# Refining a Nanobody Against a LuxR Family Regulator

The target is a regulatory LuxR family protein from Actinomycetes, and the sequence shown may be a single domain of it.

Target sequence: MTEREREVLSLIARGLSNKEICDHLHVGHGTVKTHIGHLLAKLHARDRAQLVIAAYESNLVQPRRRFGTLPAE

Starting nanobody, numbered sequentially along the chain: QVQLVESGGGLVQAGGSLRLSCTASGYTFSIALMAWYRQAPGKERELVAAIIKGGRTVYADSVKGRFTISRDNTKNTVSLQMDSLKPEDTAVYYCNAILSDRDGYDDNNFWGQGTQVTVSS

Folding the sequences together gives this model.
């Protein structure tokens, strides 16, 4: 799983919408959809609900400040 | 479409308990996940607990062992029992639902307006 995919997963787990993810990462909707598709496949999740569960069960988004970036929201 | 109504917030002394409740209404679609998030002033919104339709649950490390999420699928209600409350639990708590429609687009991700929980020392 790439670093960008980990960033997207952490934002999904924090409850951000696709539009909010686009704004946060400064990327287009197509790019966010591509990352979500990869996450669904890699985490064996069938939908967004399962991505949220997978993120917390795998410790990928537990409070580790250094996972992702420091840019302002 | 879906409306989420929270209740049960309020002011409580440290060590006390509160029970939050949230009911989803307005739609016939199956709800895949119900969750509680919280946001304290100046902090990012964080997941507190989530429960999926099959009953699997996750908890933030900071609340594990003190909070219990439960779900009544016949009433589309999720509850959060909060025991051993600490001042750091003070936040606005938001109910969240994700429908089991087809994809992860935002129109399947619904939020309540939030309920304030304040824990005094």
């Amino acid at each position: 799983m790439t670093e960008r995919e980990r960033e997207v997963l952490s934002l999904i787990a924090r409850g951000l919408s696709n539009k909010e993810i686009c704004d946060h990462l400064h990327v287009g909707h197509g790019t966010v959809k591509t990352h979500i598709g990869h996450l669904l496949a890699k985490l064996h999740a069938r939908d967004r609900a399962q991505l949220v569960i997978a993120a917390y069960e795998s410790n990928l988004v537990q409070p580790r400040r250094r996972f992702g970036t420091l840019p302002a929201e | 479409q879906v409306q989420l109504v929270e209740s049960g917030g309020g002011l409580v002394q440290a060590g006390g308990s509160l029970r939050l409740s949230c009911t989803a209404s307005g739609y016939t679609f199956s709800i895949a996940l119900m969750a509680w998030y919280r946001q304290a002033p100046g902090k990012e919104r964080e997941l507190v607990a989530a429960i999926i339709k099959g009953g699997r649950t996750v908890y933030a490390d900071s609340v594990k062992g003190r909070f219990t999420i439960s779900r009544d699928n016949t009433k589309n209600t999720v509850s959060l029992q909060m025991d051993s409350l600490k001042p750091e639990d003070t936040a606005v708590y938001y109910c969240n639902a994700i429908l089991s429609d087809r994809d992860g687009y935002d129109d399947n991700n619904f939020w309540g307006q939030g309920t304030q929980v304040t824990v005094s020392s």

Every structure here is a computed model, and every outcome is a predicted change in binding rather than a measured one.

## Leu33His + Gly104Asn

The first parent sequence is the starting nanobody. Against the target, the Leu33His + Gly104Asn variant is predicted to perform worse than the parent sequence, which therefore stays in place. Leu33 lies in CDR1, where it rests against the target's Ala49, Val52 and Ile53. Gly104, in CDR3, makes only slight contact with the target's Arg48. In the new model neither His33 nor Asn104 is placed with confidence, so their contacts cannot be read. One plausible reason for the loss is that histidine, more polar than leucine, suits an apolar patch less well. Because the substitutions were made together, the share due to Asn104 is unknown.

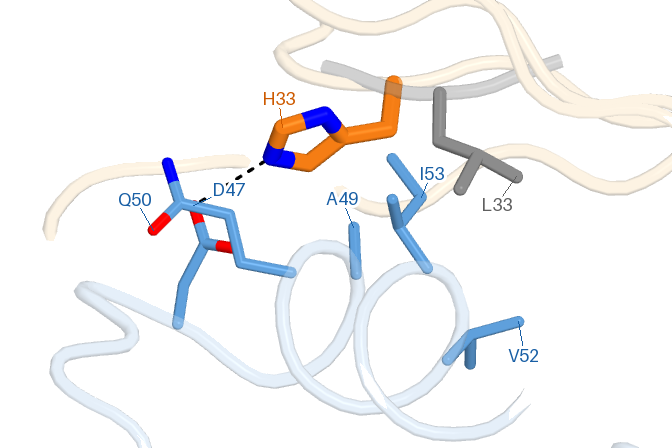
Leu33His beside the target's Asp47, Ala49, Gln50, Val52 and Ile53, with the old side chain in gray, the new one in orange and the target's residues in blue. Here and below, any dashes link polar atoms that lie close in one sampled model; the text goes by what most predictions agree on, which may be fewer bonds.

## Gly104Asp + Asp106Gly

Introduced into the binder, Gly104Asp + Asp106Gly gives a predicted affinity that is conserved, and the parent sequence does not change. Both positions are in CDR3. Gly104 grazes the target's Arg48, while Asp106 lightly touches the target's Asn18 and Arg48. After the substitutions, Asp104 has no lasting contact with the target, and Gly106 keeps only the light touch on Asn18. The pair in effect moves an acidic side chain from one loop position to another. Neither residue has much contact to lose in this parent sequence, which probably explains why the prediction hardly moves.

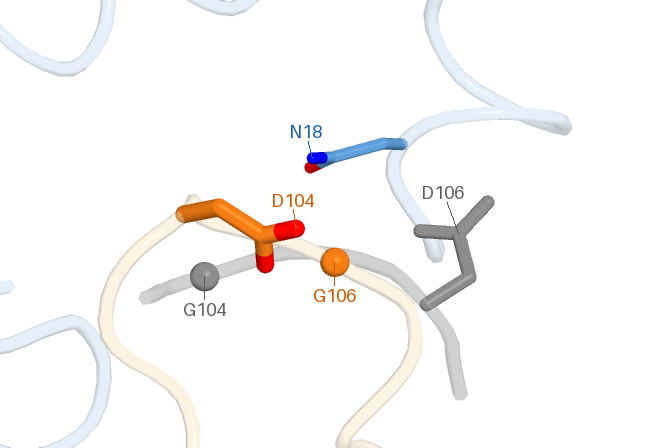
Gly104Asp and Asp106Gly near the target's Asn18, with the old binder laid onto the new pose.

## Leu33Phe + Asn109Gly

With Leu33Phe + Asn109Gly introduced, the predicted affinity of the binder for the target holds steady, so the parent sequence remains as it was. In CDR1, Phe33 rests against the same three target residues as Leu33 did: Ala49, Val52 and Ile53. Phenylalanine is larger and aromatic but still apolar, which likely lets it stand in for leucine on this surface. In CDR3, Asn109 has slight contact with the target's Gly15 and Arg48, and Gly109, with no side chain to offer, has no steady contact at all. Losing so little appears to cost little here, though the pair was tested only as a unit.

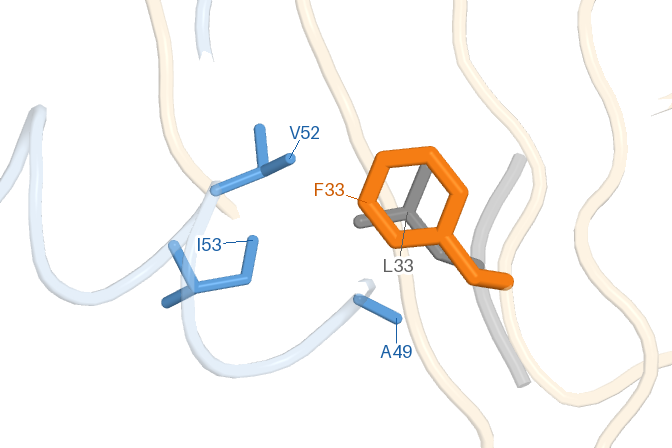
Leu33Phe beside the target's Ala49, Val52 and Ile53.

## Tyr105Leu + Asn109Gln

Per the model, Tyr105Leu + Asn109Gln probably boosts affinity for the target, and this design becomes the new parent sequence. Both residues are in CDR3. Tyr105 lies against the target's Lys33. Leu105 instead settles on the target's Ile36, and its own backbone hydrogen-bonds to the target's Asn18. At position 109, Asn has only slight contact with Gly15 and Arg48, whereas the Gln side chain hydrogen-bonds to the backbone of Gly15. The neighboring Asp106, itself unchanged, now forms a salt bridge with the target's Lys33. The gain may reflect the apolar match between Leu105 and Ile36 together with these new polar contacts, but the model does not separate the two substitutions.

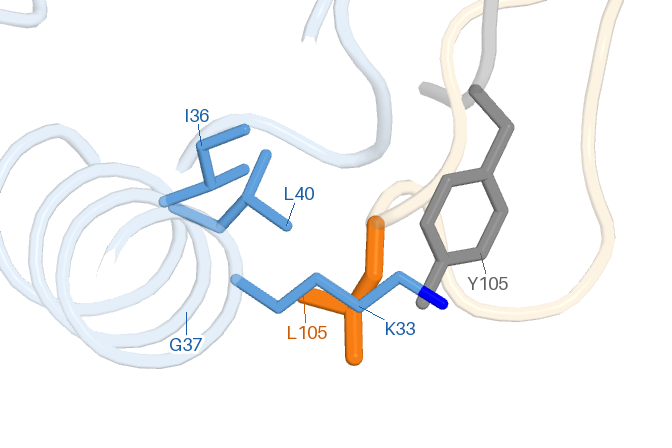
Tyr105Leu near the target's Lys33, Ile36, Gly37 and Leu40, with the old binder laid onto the new pose.

## Ala32Arg

For the Ala32Arg variant, the interface with the target is predicted to bind better, and the parent sequence now carries Arg32. This CDR1 position previously held a small alanine in slight contact with the target's Asp47 and Ala49. As this is a single substitution, the predicted gain belongs to it alone. Its direct contacts do not explain the result: the one notable feature is that Arg32 sits close to the target's Arg46, a like charge that would be expected to hinder. Elsewhere, the binder's Ile52 gains contact with the target's Ala49 and Gln50, and Leu105 now also touches Lys33. These shifts may contribute to the improvement.

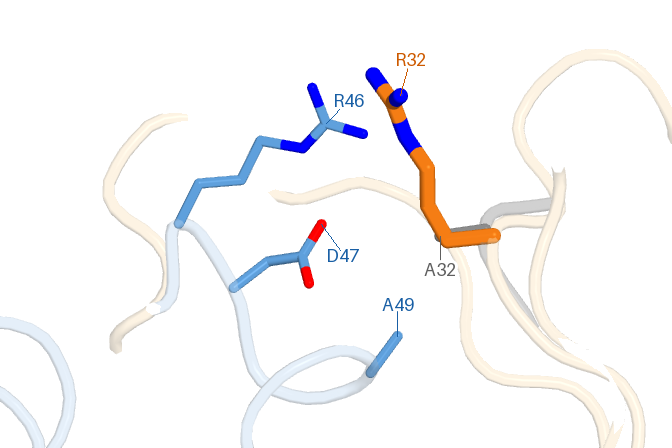
Ala32Arg beside the target's Arg46, Asp47 and Ala49.

## Asp106Glu + Asp107Tyr

Against the target, the Asp106Glu + Asp107Tyr variant is predicted to perform far worse than the parent sequence, and it is set aside. Both residues are in CDR3. Asp106 forms a salt bridge with the target's Lys33, and Glu106, which has the same charge, retains it. The change at position 107 is greater. Asp107 touches the target's Ser17, Asn18 and Arg48, and its side chain hydrogen-bonds to the backbone of Asn18. Tyr107 still meets Asn18 and Arg48 but loses Ser17 and that hydrogen bond. The loss of a negative charge near Arg48 may be part of the cost, though the two substitutions were not tested apart.

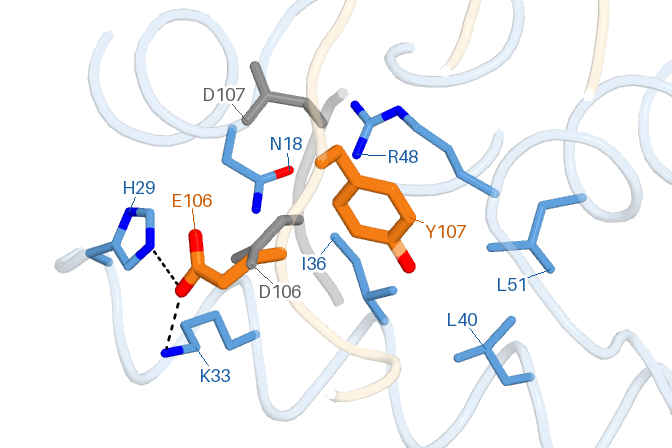
Asp106Glu and Asp107Tyr among the target's Asn18, His29, Lys33, Ile36, Leu40, Arg48 and Leu51.

## Ala50Ser + Leu105Ile

Introduced into the binder, Ala50Ser + Leu105Ile gives a predicted affinity that is badly compromised. The parent sequence is kept. Ala50, in CDR2, has slight contact with the target's Ile53, and Ser50 has the same. In CDR3, Ile105 retains the backbone hydrogen bond to Asn18 and the contacts with Lys33 and Ile36, and even adds Gly37. Asp107 gains a hydrogen bond to Asn18, while Ile52 loses its contact with Gln50. So small a loss does not explain so large a predicted drop, and the cause is best left open.

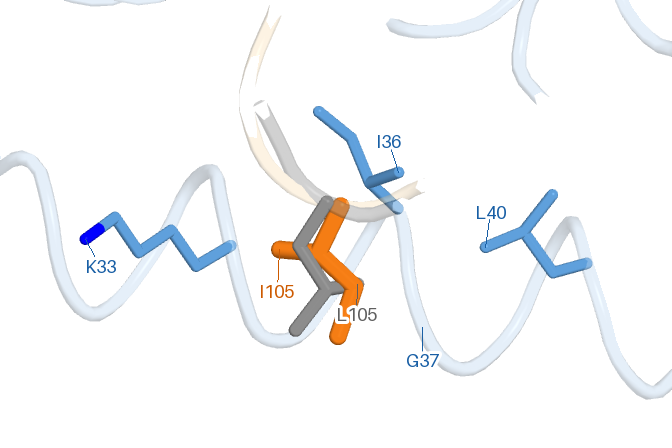
Leu105Ile beside the target's Lys33, Ile36, Gly37 and Leu40.

## Arg32Glu + Ala50Val

With Arg32Glu + Ala50Val introduced, the predicted affinity of the binder for the target falls sharply, and the parent sequence stands. In CDR1, the substitution reverses the charge: Arg32 sits near the target's Arg46, while Glu32 sits near the target's Asp47. Repulsion between these two acidic side chains is a likely contributor. In CDR2, Val50 makes fuller contact with Ile53 than Ala50 did, but nearby contacts disappear: Ile52 leaves Ala49 and Gln50, and Val58 leaves Glu57. The damage cannot be divided between the two positions.

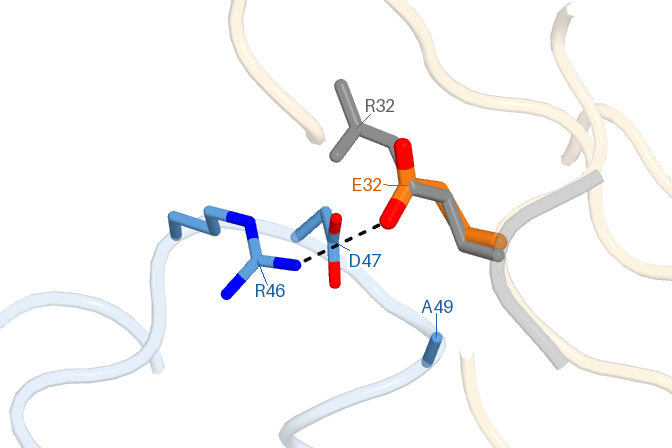
Arg32Glu beside the target's Arg46, Asp47 and Ala49.

## Ala50Ser + Ile98Thr

Per the model, Ala50Ser + Ile98Thr probably lowers affinity for the target, and by a large margin. Nothing is carried forward. Ser50, in CDR2, has the same slight contact with Ile53 that Ala50 had. In CDR3, Ile98 lies against the target's Ala49, and so does Thr98. What disappears is the contact of the neighboring Ile52 with Ala49 and Gln50. Threonine is more polar than isoleucine and may suit Ala49 less well, but the contacts alone hardly account for the size of the drop, and either substitution could be responsible.

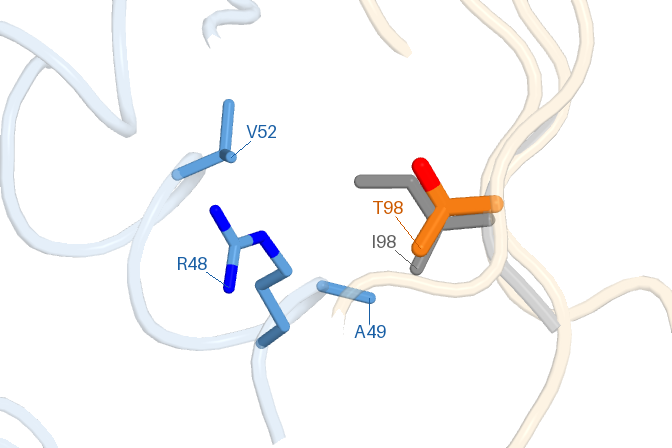
Ile98Thr beside the target's Arg48, Ala49 and Val52.

## Arg32Val + Asp107Leu

For the Arg32Val + Asp107Leu variant, the interface with the target is predicted to bind far worse, so the parent sequence is retained. Val32, in CDR1, has only slight contact with the target's Asp47 and Ala49. In CDR3, Leu107 still touches Ser17 and Arg48 but gives up Asn18, including the hydrogen bond to its backbone. Asp106 gains a hydrogen bond to Asn18, yet Ile52 loses Ala49 and Gln50, and Leu105 loses Lys33. Both substitutions replace a charged side chain with an apolar one, which probably suits this polar, charged part of the target poorly. Their separate effects remain unknown.

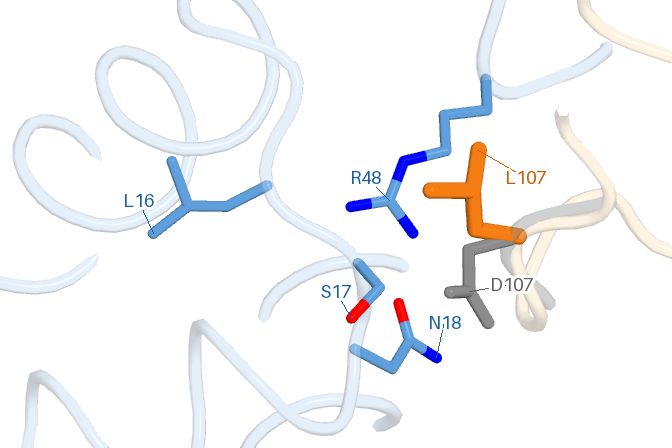
Asp107Leu beside the target's Leu16, Ser17, Asn18 and Arg48.

## Arg56Tyr

Against the target, the Arg56Tyr variant is predicted to perform on par with the parent sequence, which is left unchanged. In CDR2, Arg56 forms a salt bridge with the target's Glu57. Tyr56 replaces it with a hydrogen bond to the same Glu57 and adds contact with Ile53. Around it, Ile52 loses Ala49 and Gln50, and Val58 loses Glu57. Tyrosine can offer both a polar hydroxyl and an aromatic ring, so the new contacts may roughly offset the ones that are lost.

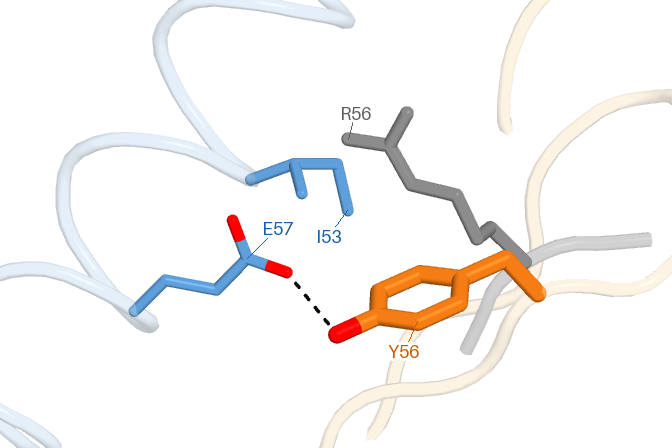
Arg56Tyr beside the target's Ile53 and Glu57.

## Arg32Ser + Leu105Tyr

Introduced into the binder, Arg32Ser + Leu105Tyr gives a predicted affinity that is compromised, and the parent sequence remains in use. Ser32, in CDR1, touches the target's Asp47 and Ala49 only lightly. In CDR3, Tyr105 keeps the backbone hydrogen bond to Asn18 and the contact with Lys33, but exchanges Ile36 for Gly37 and Leu40. The loss of the positive charge at position 32 may matter, since serine is small and neutral. The altered fit at position 105 could equally contribute.

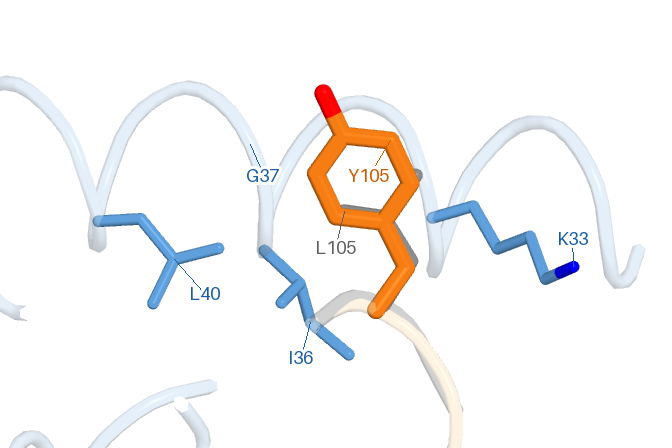
Leu105Tyr beside the target's Lys33, Ile36, Gly37 and Leu40.

## Leu33Tyr + Gln109Leu

With Leu33Tyr + Gln109Leu introduced, the predicted affinity of the binder for the target falls, and the parent sequence is kept. In CDR1, Tyr33 meets the same Ala49, Val52 and Ile53 as Leu33. In CDR3, Gln109 hydrogen-bonds to the backbone of Gly15; Leu109 cannot do so through its side chain, and lies against Ser17 and Arg48 instead. Ile52 also loses Ala49 and Gln50. An apolar side chain facing two polar residues is a plausible weakness, but the hydroxyl that Tyr33 brings to an apolar patch may be another.

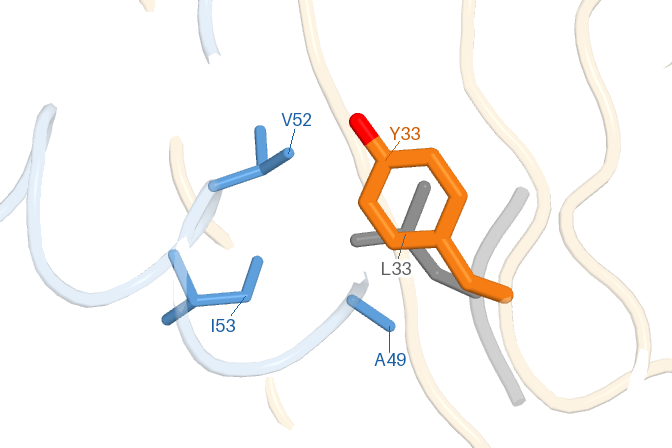
Leu33Tyr beside the target's Ala49, Val52 and Ile53.

## Arg32Lys + Asp107Ala

Per the model, Arg32Lys + Asp107Ala probably lowers affinity for the target, and the design is not adopted. Lys32 preserves the positive charge in CDR1 but has only slight contact with Asp47 and Ala49. In CDR3, Ala107 keeps Arg48 and loses both Ser17 and Asn18. Asp106 exchanges its salt bridge with Lys33 for a hydrogen bond to Asn18, and Ile52 again leaves Ala49 and Gln50. Alanine is small and uncharged, so it probably cannot replace what Asp107 provides. Whether lysine is also a poorer choice than arginine cannot be told from this pair.

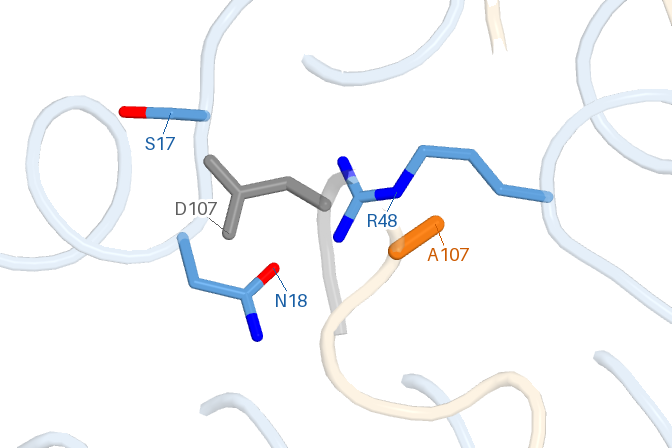
Asp107Ala beside the target's Ser17, Asn18 and Arg48.

## Asp103Phe + Gln109Met

For the Asp103Phe + Gln109Met variant, the interface with the target is predicted to bind no differently, and the parent sequence is unchanged. Both positions are in CDR3. Asp103 has slight contact with the target's Leu40, and Phe103 does no more. Met109 gives up the hydrogen bond to the backbone of Gly15 and rests on Leu16 and Ser17. Leu105 loses Lys33, while Arg45, in the framework, gains a salt bridge with the target's Glu20. These gains and losses may simply balance.

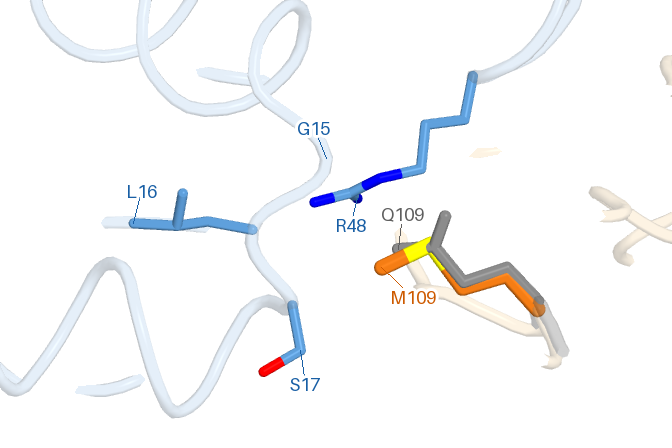
Gln109Met beside the target's Gly15, Leu16, Ser17 and Arg48.

## Ile52Leu + Arg56Tyr

Against the target, the Ile52Leu + Arg56Tyr variant is predicted to perform better than the parent sequence, and it takes over that role. Both residues are in CDR2. Ile52 touches Ala49, Gln50 and Ile53; Leu52 keeps Ile53, gives up the other two and reaches the target's Pro71. Tyr56 also meets Ile53 and Pro71, and hydrogen-bonds to Glu57. Arg32 gains a salt bridge with the target's Glu73. Since Arg56Tyr alone left the prediction level, the improvement appears to need Leu52, on its own or in combination with Tyr56. Added apolar contact at Pro71 is a likely reason.

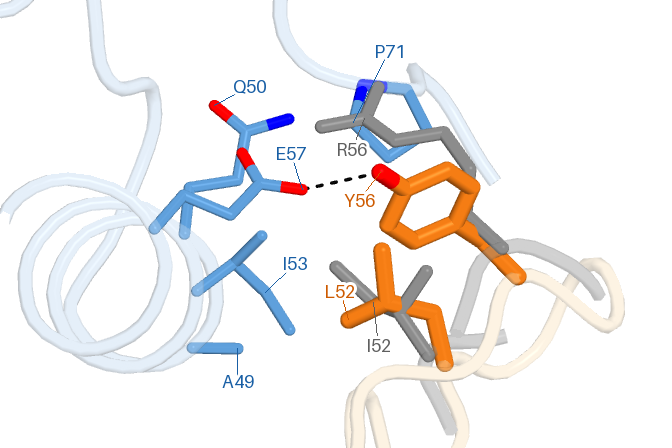
Ile52Leu and Arg56Tyr beside the target's Ala49, Gln50, Ile53, Glu57 and Pro71.

## The Best Design

The last parent sequence is the best overall, and its predicted binding is far better than that of the starting nanobody. It combines Ala32Arg, Ile52Leu, Arg56Tyr, Tyr105Leu and Asn109Gln.

Best nanobody: QVQLVESGGGLVQAGGSLRLSCTASGYTFSIRLMAWYRQAPGKERELVAAILKGGYTVYADSVKGRFTISRDNTKNTVSLQMDSLKPEDTAVYYCNAILSDRDGLDDNQFWGQGTQVTVSS

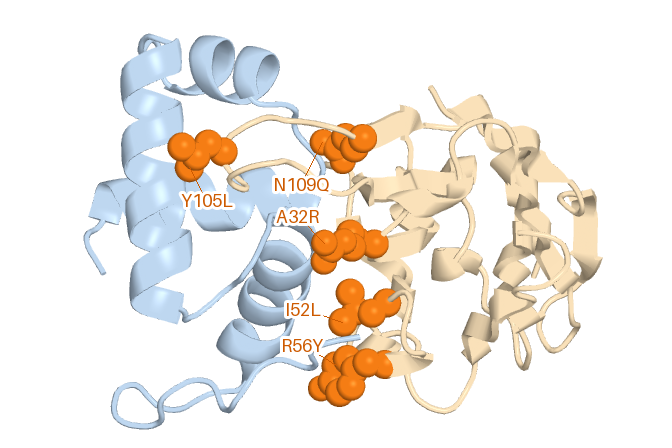
The whole complex, with the target in pale blue, the binder in pale orange and the side chains that differ from the start as orange spheres.

## What This Target Wants from a Binder

The predictions favor an apolar center flanked by well-placed charges. At position 33, facing Ala49, Val52 and Ile53, leucine or phenylalanine serves; the designs with histidine or tyrosine fared worse, though each carried a second substitution. Leucine at position 52 is favored beside Ile53 and Pro71, with tyrosine at position 56 as its partner. Isoleucine is the safer choice at position 98, against Ala49.

At position 32, arginine is favored. It helped when introduced alone, and in the best model it forms salt bridges with the target's Asp47 and Glu73. Every design that replaced it did worse, always alongside another change, and glutamate looks especially risky near Asp47.

In CDR3, leucine suits position 105, where it meets Lys33 and Ile36. An acidic residue at 106 can pair with Lys33. Aspartate is best kept at 107, near Ser17, Asn18 and Arg48: tyrosine, leucine and alanine all appeared in weaker designs, though never alone. Position 109 is more tolerant. Glutamine can hydrogen-bond to the backbone of Gly15, and methionine appeared in a design that held level, but leucine appeared in a weaker one.

Position 50 calls for caution. Designs with serine or valine there fell sharply, for reasons the contacts do not show, so the predictions favor leaving alanine in place.